# Tuning a minibinder against a Triticeae TF-B3 domain-containing protein

The target, a TF-B3 domain-containing protein from Triticeae: MTRVGGDGWVCFITHMRITGAIVAQRMRLSEEEVCSLWDIIPPRADFIGVSFVTRLTSTMVDRHNMKLPKSLSESCGIKPDEEGSAGIRLTARGSVTTCAYGVDTDGRTHFNTVGWKSFLVSKNLHVGQAILITIRNTHRPGLRMMVVIDII

The starting design, a 70-residue minibinder: MEAIIRKMNATIFFSKRRGNKEVVVLRAKIPSGEDMYWLFFIDNGDLILRRITTDVEEVKRAARESMKEL

Here is the predicted structure of the unmutated complex.
């Protein structure tokens, strides 16, 4: 069991309880969306990562401006002024898109617009969809983290 | 809320309401055999999911925080 990785990753979490999903302030979920989330989360009871639920906005989908909540960035150990590469995939089995990221002055992680746009191609993601975003460690060389997106 | 409770086969672990606002914690069994707690804040009928955890002490802390908004 290792707390510090040698190949450019640190395994931040070796045992983890589900830490919860944090819904963005003022965002509503329908009962159907909550029921769908129930189908996604419990099969992952040995969950290793940090998750939040959000709703896709036109800023995210049309303007390709994707930022993580500050609290999520902090929970993942992402430091001020950090920059690097993340993998992004739809579900735990989707193909990985490499996306550069940085940390804005407000402490939020911002994904590079080119990489985020590349991920969106052929994913059939639409404004108004609720999604679960899970940030987890990865063993892939050159990637700081894996961003797993599930459609609710 | 009834559809959610039925879908999860959940029980109400905690509930407190003041006016049009309510804090609810549902408890449900997951495949591992553990209990999982889902914390909702309900604002004039709008359902806001605040926390999901298997740690009962974590959900109690989150519920106390949410109750400050009642």
């Amino acid at each position: 069991m290792t707390r510090v990785g040698g190949d450019g990753w640190v395994c931040f979490i070796t045992h983890m309880r589900i830490t919860g999903a944090i819904v963005a302030q003022r965002m509503r979920l329908s009962e159907e969306e909550v029921c769908s989330l129930w189908d996604i989360i419990p099969p992952r009871a040995d969950f290793i990562g940090v998750s939040f639920v959000t709703r896709l906005t036109s800023t995210m989908v049309d303007r390709h401006n994707m930022k993580l909540p500050k609290s999520l960035s902090e929970s993942c150990g992402i430091k001020p002024d950090e920059e690097g590469s993340a993998g992004i995939r739809l579900t735990a089995r989707g193909s990985v898109t490499t996306c550069a990221y940085g940390v804005d002055t407000d402490g939020r992680t911002h994904f590079n617009t080119v990489g985020w746009k590349s991920f969106l191609v052929s994913k059939n993601l639409h404004v108004g969809q609720a999604i679960l975003i899970t940030i987890r460690n990865t063993h892939r060389p050159g990637l700081r983290m894996m961003v797993v997106i599930d459609i609710i | 809320m009834e559809a959610i409770i039925r879908k999860m086969n959940a029980t109400i672990f905690f509930s407190k309401r003041r006016g049009n606002k309510e804090v609810v914690v549902l408890r449900a069994k997951i495949p591992s055999g553990e209990d999982m707690y889902w914390l909702f804040f309900i604002d004039n009928g709008d359902l806001i999911l605040r926390r999901i955890t298997t740690d009962v002490e974590e959900v109690k802390r989150a519920a106390r925080e949410s109750m400050k908004e009642l």

The site has two parts. One is an extended stretch of the target, from about Ile18 to Leu29, which pairs with strand 4 of the binder. The other is a target helix bearing Glu31, Val34, Trp38 and Asp39, followed by a loop with Pro42, and it meets the binder's helix 1 and sheet.

Every structure and binding outcome here is computed, and none is measured. Each round makes substitutions in the parent, the best design so far.

## Strand 4 and the target helix

Round 1 makes Lys7→Leu and Arg51→Tyr, and predicted binding is about the same, so the parent stays. In helix 1, leucine keeps the lysine's packing on target Cys35 and Trp38 but cannot form its salt bridge to Asp39, which suggests that the bridge is dispensable. Position 51, in strand 4, only grazes the target with either side chain. Binder Ile52 loses its backbone hydrogen bond to target Gly20.

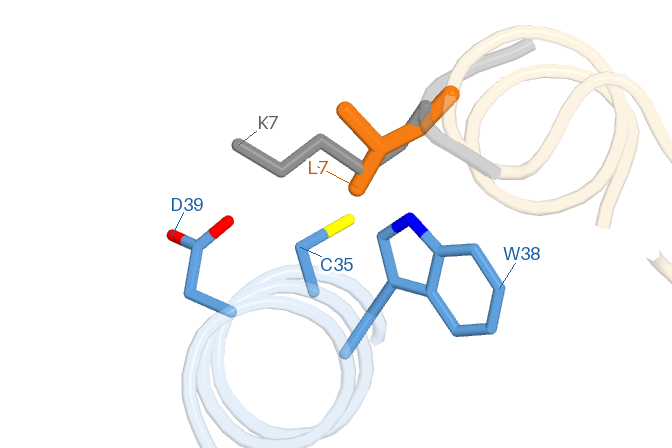
Lys7→Leu beside target Cys35, Trp38 and Asp39, with the old side chain in gray, the new in orange and target residues in blue. Here and below, any dashes link polar atoms that lie close in one sampled model; the text follows the consensus of the predictions, so the two can differ.

With Asp46→Glu and Arg51→Met in round 2, the modelled interaction is essentially unchanged, and the parent remains. Either acid at strand 4 position 46 packs on target Arg28 and pairs with its charge. Binder Ile48 gains packing on target Arg26, and Leu49 a backbone hydrogen bond to target Met27. These gains may be offset as the Ile52 bond to target Gly20 goes and binder Arg50 nears the like charge of target Arg26.

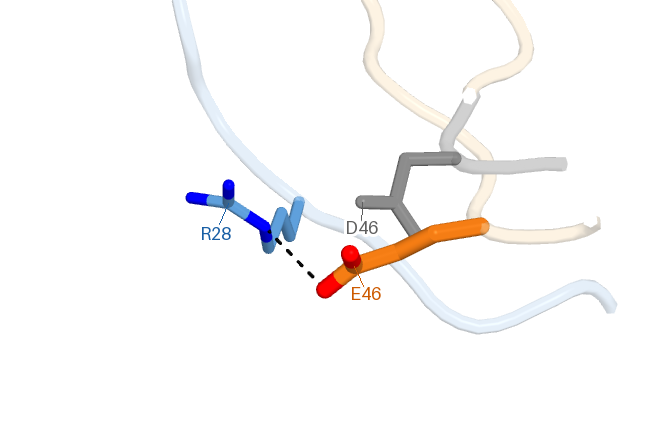
Asp46→Glu beside target Arg28.

Round 3 pairs Pro31→His with Leu49→Asn, and the variant is far less likely to bind, by the model. No reliable pose emerges. In the parent, Pro31 sits in a loop against target Pro42, while Leu49 reaches from strand 4 onto target Val23 and Leu29. Both are nonpolar contacts that polar replacements would probably serve poorly.

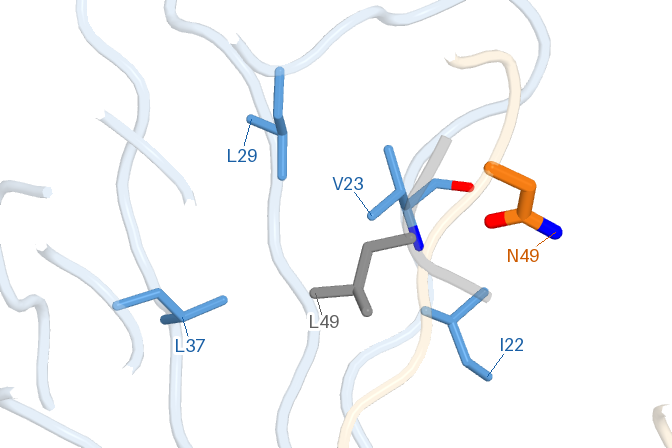
Leu49→Asn, overlaid on the parent's pose, with target Ile22, Val23, Leu29 and Leu37.

Trp38→Phe and Leu49→Tyr make up round 4, where predicted binding is much weaker and the model cannot place the binder with confidence. The binder's Trp38, in strand 3, normally covers target Val34, Leu37 and Trp38. Phenylalanine offers less surface there, and tyrosine may be too bulky for leucine's place.

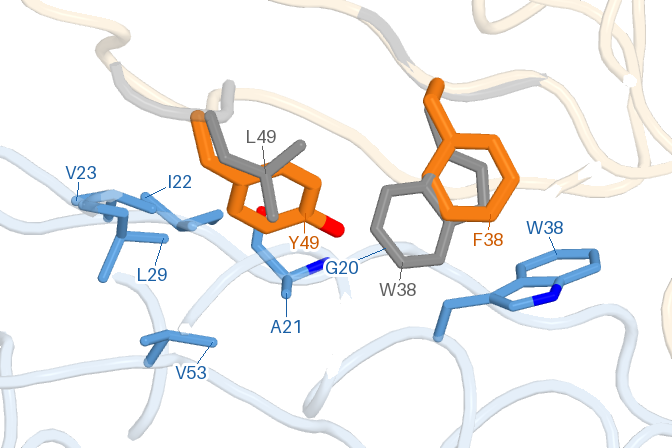
Leu49→Tyr and Trp38→Phe, overlaid on the parent's pose, with target residues including Val23, Leu29 and Trp38.

## Helix 1 and the binder's sheet

Round 5 introduces Ala3→Phe and Ile4→Trp, and the design is predicted to bind far worse. Within helix 1, Phe3 rests on target Cys35, which alanine only brushes, and Trp4 takes over isoleucine's contacts with target Glu31 and Val34. However, the pose shifts: binder Lys7 and Ile30 leave target Trp38, and binder Trp38 leaves target Val34. The large rings seem to wedge the surfaces apart.

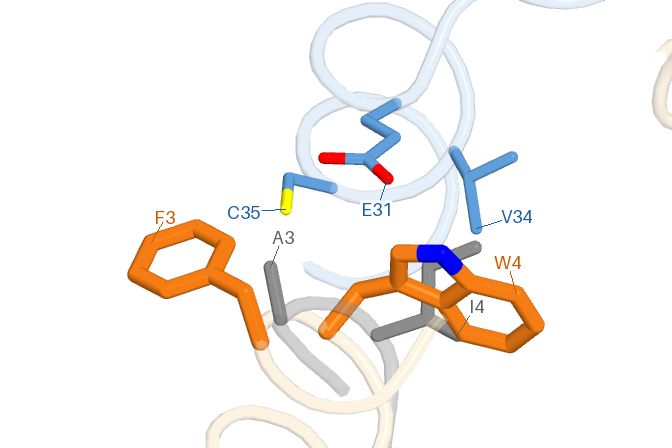
Ile4→Trp and Ala3→Phe near target Glu31, Val34 and Cys35, with the parent overlaid on the new pose.

In round 6, Ile4→Val comes with Lys16→Val. Predicted binding is stronger, and this variant becomes the parent. Val4 still touches target Glu31 and Val34, while binder Ile48 gains packing on target Arg26 and Arg28. Position 16, in strand 1, has no lasting target contact before or after. A smaller residue at 4 may ease the fit, or valine may steady strand 1, but the two effects cannot be separated.

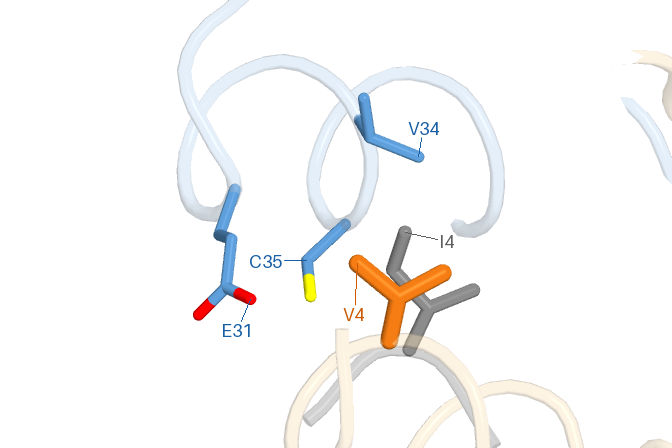
Ile4→Val beside target Glu31, Val34 and Cys35.

Round 7 brings Phe14→His and Arg51→Asn, and the modelled interaction gets stronger, so both are carried into a new parent. Position 14, in strand 1, makes no regular contact with the target, and Asn51 merely skims target Val23, as the arginine does. Packing on target Ile41 passes from binder Met36 to Ile52. The substituted residues' own contacts do not explain the gain.

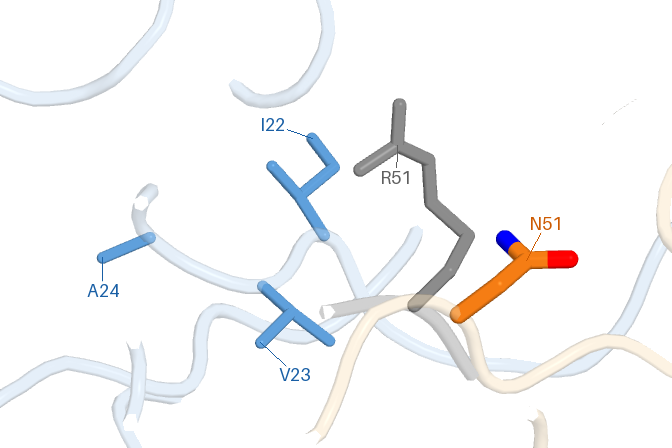
Arg51→Asn near target Ile22, Val23 and Ala24.

## Along the paired strand and its flanks

Round 8, with Leu49→Trp and Ile52→Leu, is predicted to bind much worse. Trp49 spreads over target Ile22, Ala24, Leu29, Leu37 and Val53, but gives up leucine's packing on Val23 and its backbone hydrogen bond to Met27. Leu52 keeps target Ile41, yet its backbone bond moves from target Ala21 to Ile22. The strand pairing appears distorted, and a new salt bridge from binder Glu69 to target Arg26 does not rescue it.

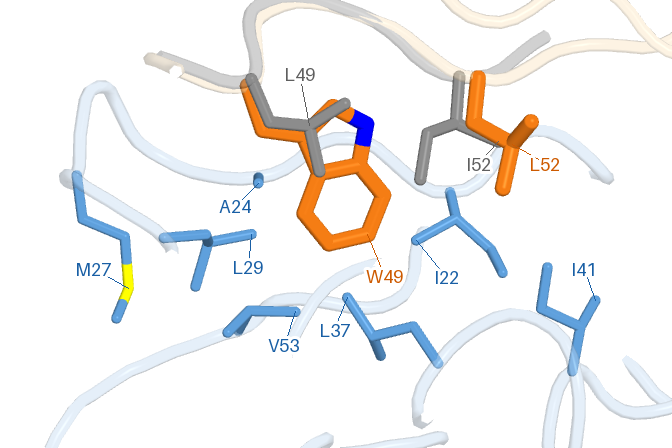
Leu49→Trp and Ile52→Leu among target residues including Ile22, Leu29, Leu37 and Ile41.

Round 9 combines Glu2→Ile with Leu47→Val, and predicted binding is far weaker. Position 2, in helix 1, loses a faint touch on target Glu31. In strand 4, Val47 keeps the backbone hydrogen bond to target Leu29 but lacks leucine's packing on Glu31. Binder Leu49 also loses its bond to target Met27, and target Ile41 reverts from binder Ile52 to Met36, so the shorter side chain may unsettle the strand.

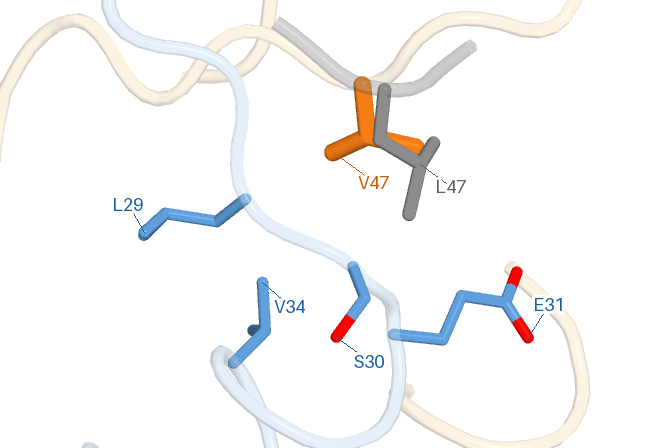
Leu47→Val beside target Leu29, Ser30, Glu31 and Val34.

After Ala3→Met and Ile52→Asp in round 10, the design is much less likely to bind, by the model, which finds no convincing pose. The parent's Ala3 is peripheral, whereas Ile52 lies against target Ala21 and Ile41. Burying a carboxylate against those nonpolar groups is the likelier cause, though the methionine may contribute.

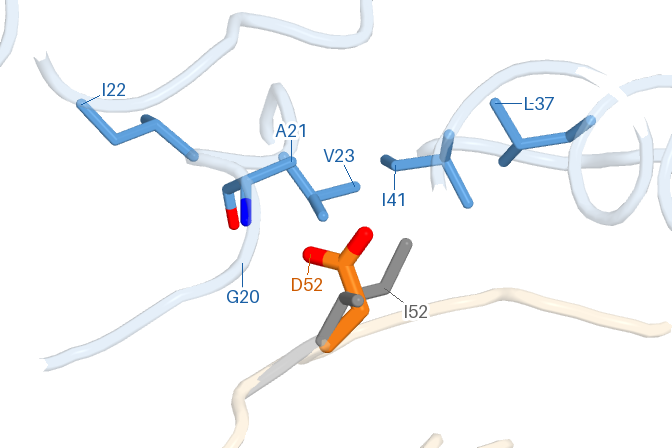
Ile52→Asp, overlaid on the parent's pose, with target residues including Ala21, Val23 and Ile41.

Round 11 makes Lys7→Arg and Asp55→Gly, and the modelled interaction gets weaker. Arg7 retains the packing on target Cys35 and the salt bridge to Asp39 but no longer lies on Trp38. Leucine keeps that ring contact in round 1, which hints that it matters more than the charge. In the loop after strand 4, Asp55 has no stable contact in this parent, and glycine, which just brushes target Thr19, may add unhelpful flexibility.

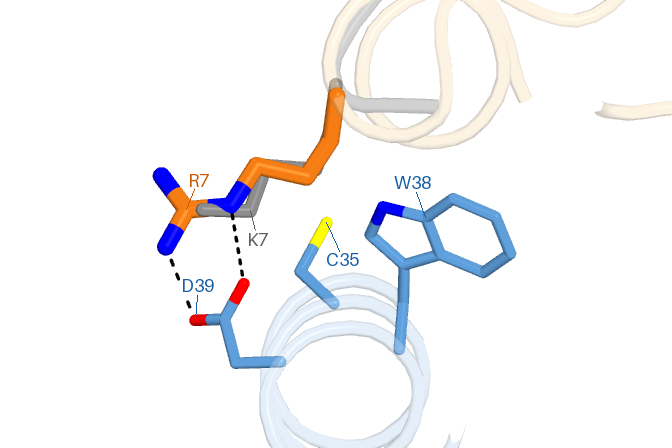
Lys7→Arg beside target Cys35, Trp38 and Asp39.

Pro31→Ile and Ile52→Ser follow in round 12, giving much weaker predicted binding. Ile31 still meets target Pro42. Ser52 loses target Ile41 and transfers its packing and backbone bond from Ala21 to Ile22, while binder Leu49 slides from target Val23 to Ala24. The same slip at position 52 occurs with leucine, suggesting that isoleucine's shape helps hold the strands in register.

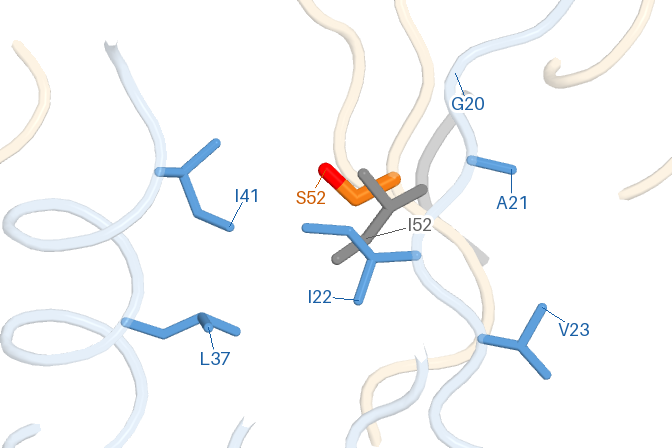
Ile52→Ser among target residues including Ala21, Ile22 and Ile41.

Round 13 tests Val4→Ile with Asn51→Gly, and the variant is predicted to bind worse. The restored isoleucine touches the same target Glu31 and Val34, and Gly51 makes only glancing contacts. The pose moves, binder Ile52 comes off target Ile41, and binder Arg50 approaches the positive charge of target Arg26. Glycine generally destabilizes strands and may do so here.

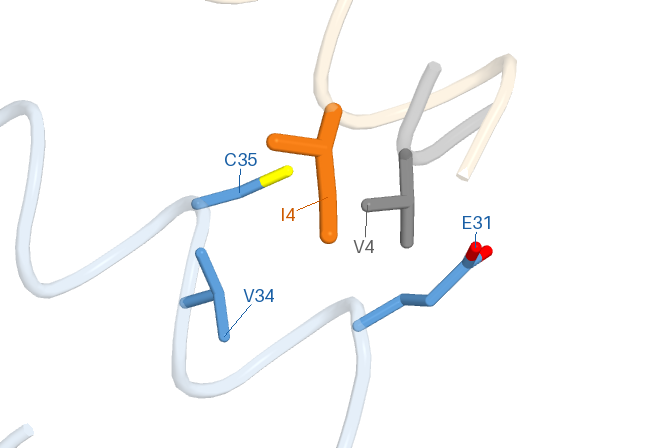
Val4→Ile beside target Glu31, Val34 and Cys35.

In round 14, Arg6→Lys accompanies Asn51→Gly, and the modelled interaction gets far weaker. Neither new residue holds a target contact, nor does the original Arg6 in helix 1. The pose shifts again: binder Leu49 loses target Val23, and Ile52 loses both target Ile41 and its backbone bond to Ala21. Glycine is common to this round and the previous one, which strengthens the suspicion that strand 4 needs a firm backbone.

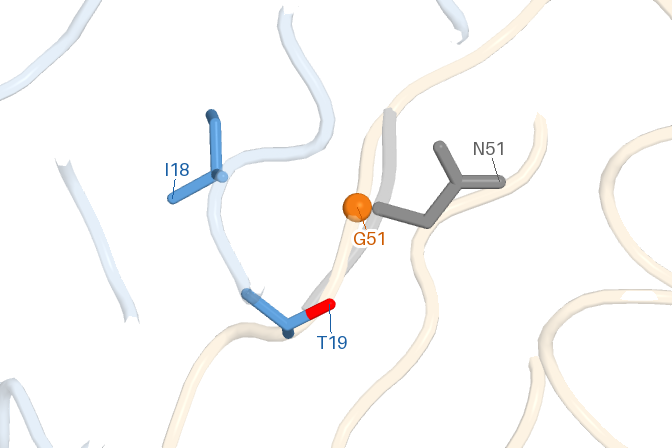
Asn51→Gly near target Ile18 and Thr19, with the parent overlaid on the new pose.

## Around target Trp38 and Leu29

Round 15 introduces Met8→Glu and Asp55→Ala. By the model, this design is far less likely to bind, and it has no dependable pose. The parent's Met8 reaches from helix 1 onto target Trp38, while Asp55 is not engaged. Replacing a flexible, greasy side chain with a charge beside that ring is the more plausible problem.

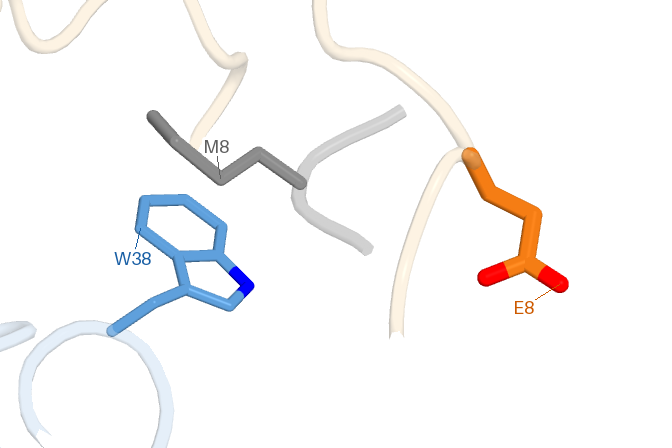
Met8→Glu, overlaid on the parent's pose, beside target Trp38.

With Leu49→Lys and Glu58→Gly, round 16 is predicted to bind far worse, again without a trustworthy pose. Lysine would bring a charge to the nonpolar surface of target Val23 and Leu29. Glu58 has no persistent target contact, but glycine could weaken helix 2, where it sits.

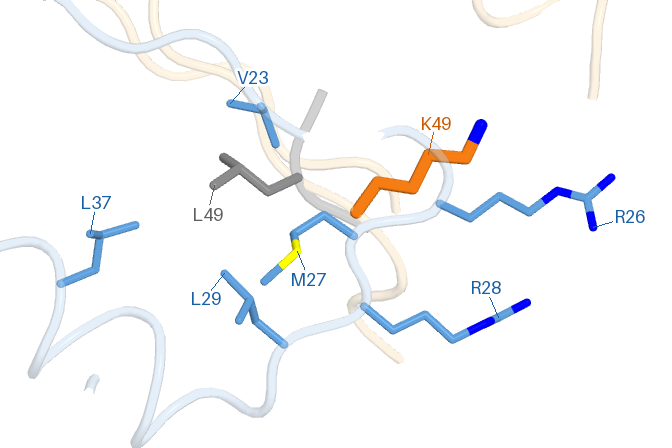
Leu49→Lys, overlaid on the parent's pose, with target residues including Val23, Met27 and Leu29.

Round 17 makes Ala28→Ser and Met36→Ile, and predicted binding hardly changes, so the parent is kept. In strand 2, the small serine packs on target Trp38 as alanine does. In strand 3, Ile36 reaches that ring, which this parent's methionine does not, while binder Ile30 loses it. The exchange seems to be an even one.

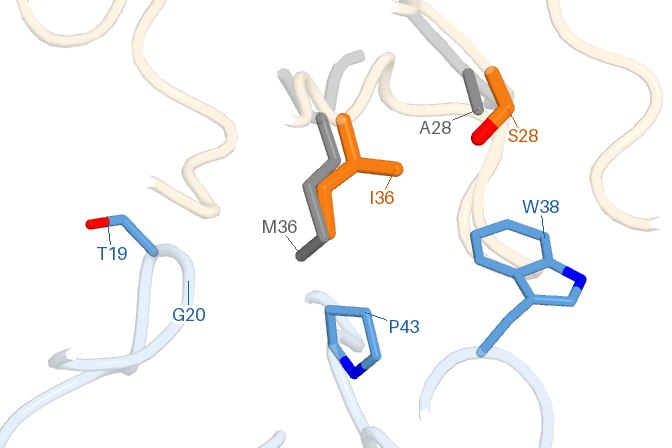
Met36→Ile and Ala28→Ser with target residues including Trp38 and Pro43.

Ile30→Met and Leu49→Phe form round 18, and the modelled interaction gets much weaker. In strand 2, Met30 keeps target Pro42 and reaches Ala45 but abandons Trp38 and Pro43. Phe49 retains target Leu29 and the backbone bond to Met27, yet misses Val23. Binder Trp38 and Ile52 both lose target Ile41. Both replacements are hydrophobic, so the trouble is probably shape.

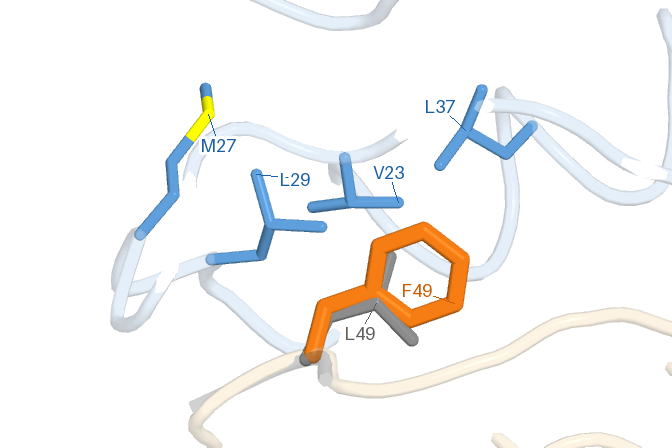
Leu49→Phe among target Val23, Met27, Leu29 and Leu37.

## The complex as a whole

The best design is the one from round 7, carrying Ile4→Val, Phe14→His, Lys16→Val and Arg51→Asn. It is predicted to bind far better than the starting design, and the model is confident in its interface.

Its sequence: MEAVIRKMNATIFHSVRRGNKEVVVLRAKIPSGEDMYWLFFIDNGDLILRNITTDVEEVKRAARESMKEL

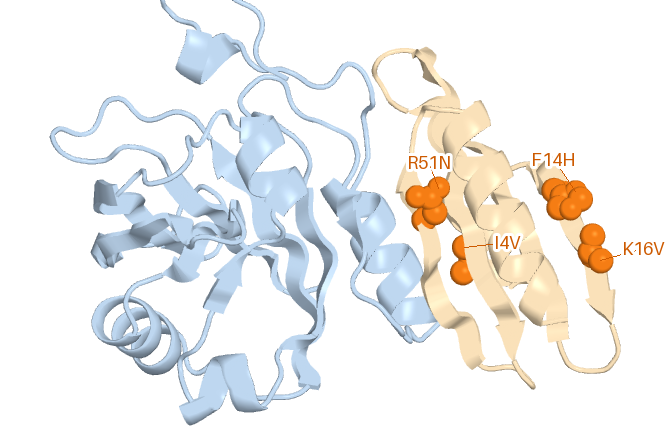
The whole complex, with the target in pale blue, the binder in pale orange and side chains that differ from the start as orange spheres.

## What this target wants

The predictions favor a binder strand in register with the target, with backbone hydrogen bonds from Leu47, Leu49, Ile52 and Thr54 to target Leu29, Met27, Ala21 and Thr19, respectively. They favor leucine at 47 and 49 and isoleucine at 52. Every variant altered at those positions has much weaker predicted binding, although each also carries another substitution. Beside them, binder Ile48 packs on target Arg26 and Arg28, and either acid at 46 can pair with Arg28.

At the target helix, the models favor closely fitted nonpolar surface. Binder Met8, a small residue at 28, Ile30, Trp38 and the hydrocarbon part of Lys7 surround target Trp38. A compact Val4 and Phe40 meet target Val34, and Pro31 rests on target Pro42.

The predictions argue against bulky rings at binder positions 3, 4 and 49, charged or polar groups at 8, 49 and 52, and glycine at 51. Additional contacts appear to be of little use when they displace the strand pairing or the packing on target Trp38 and Ile41.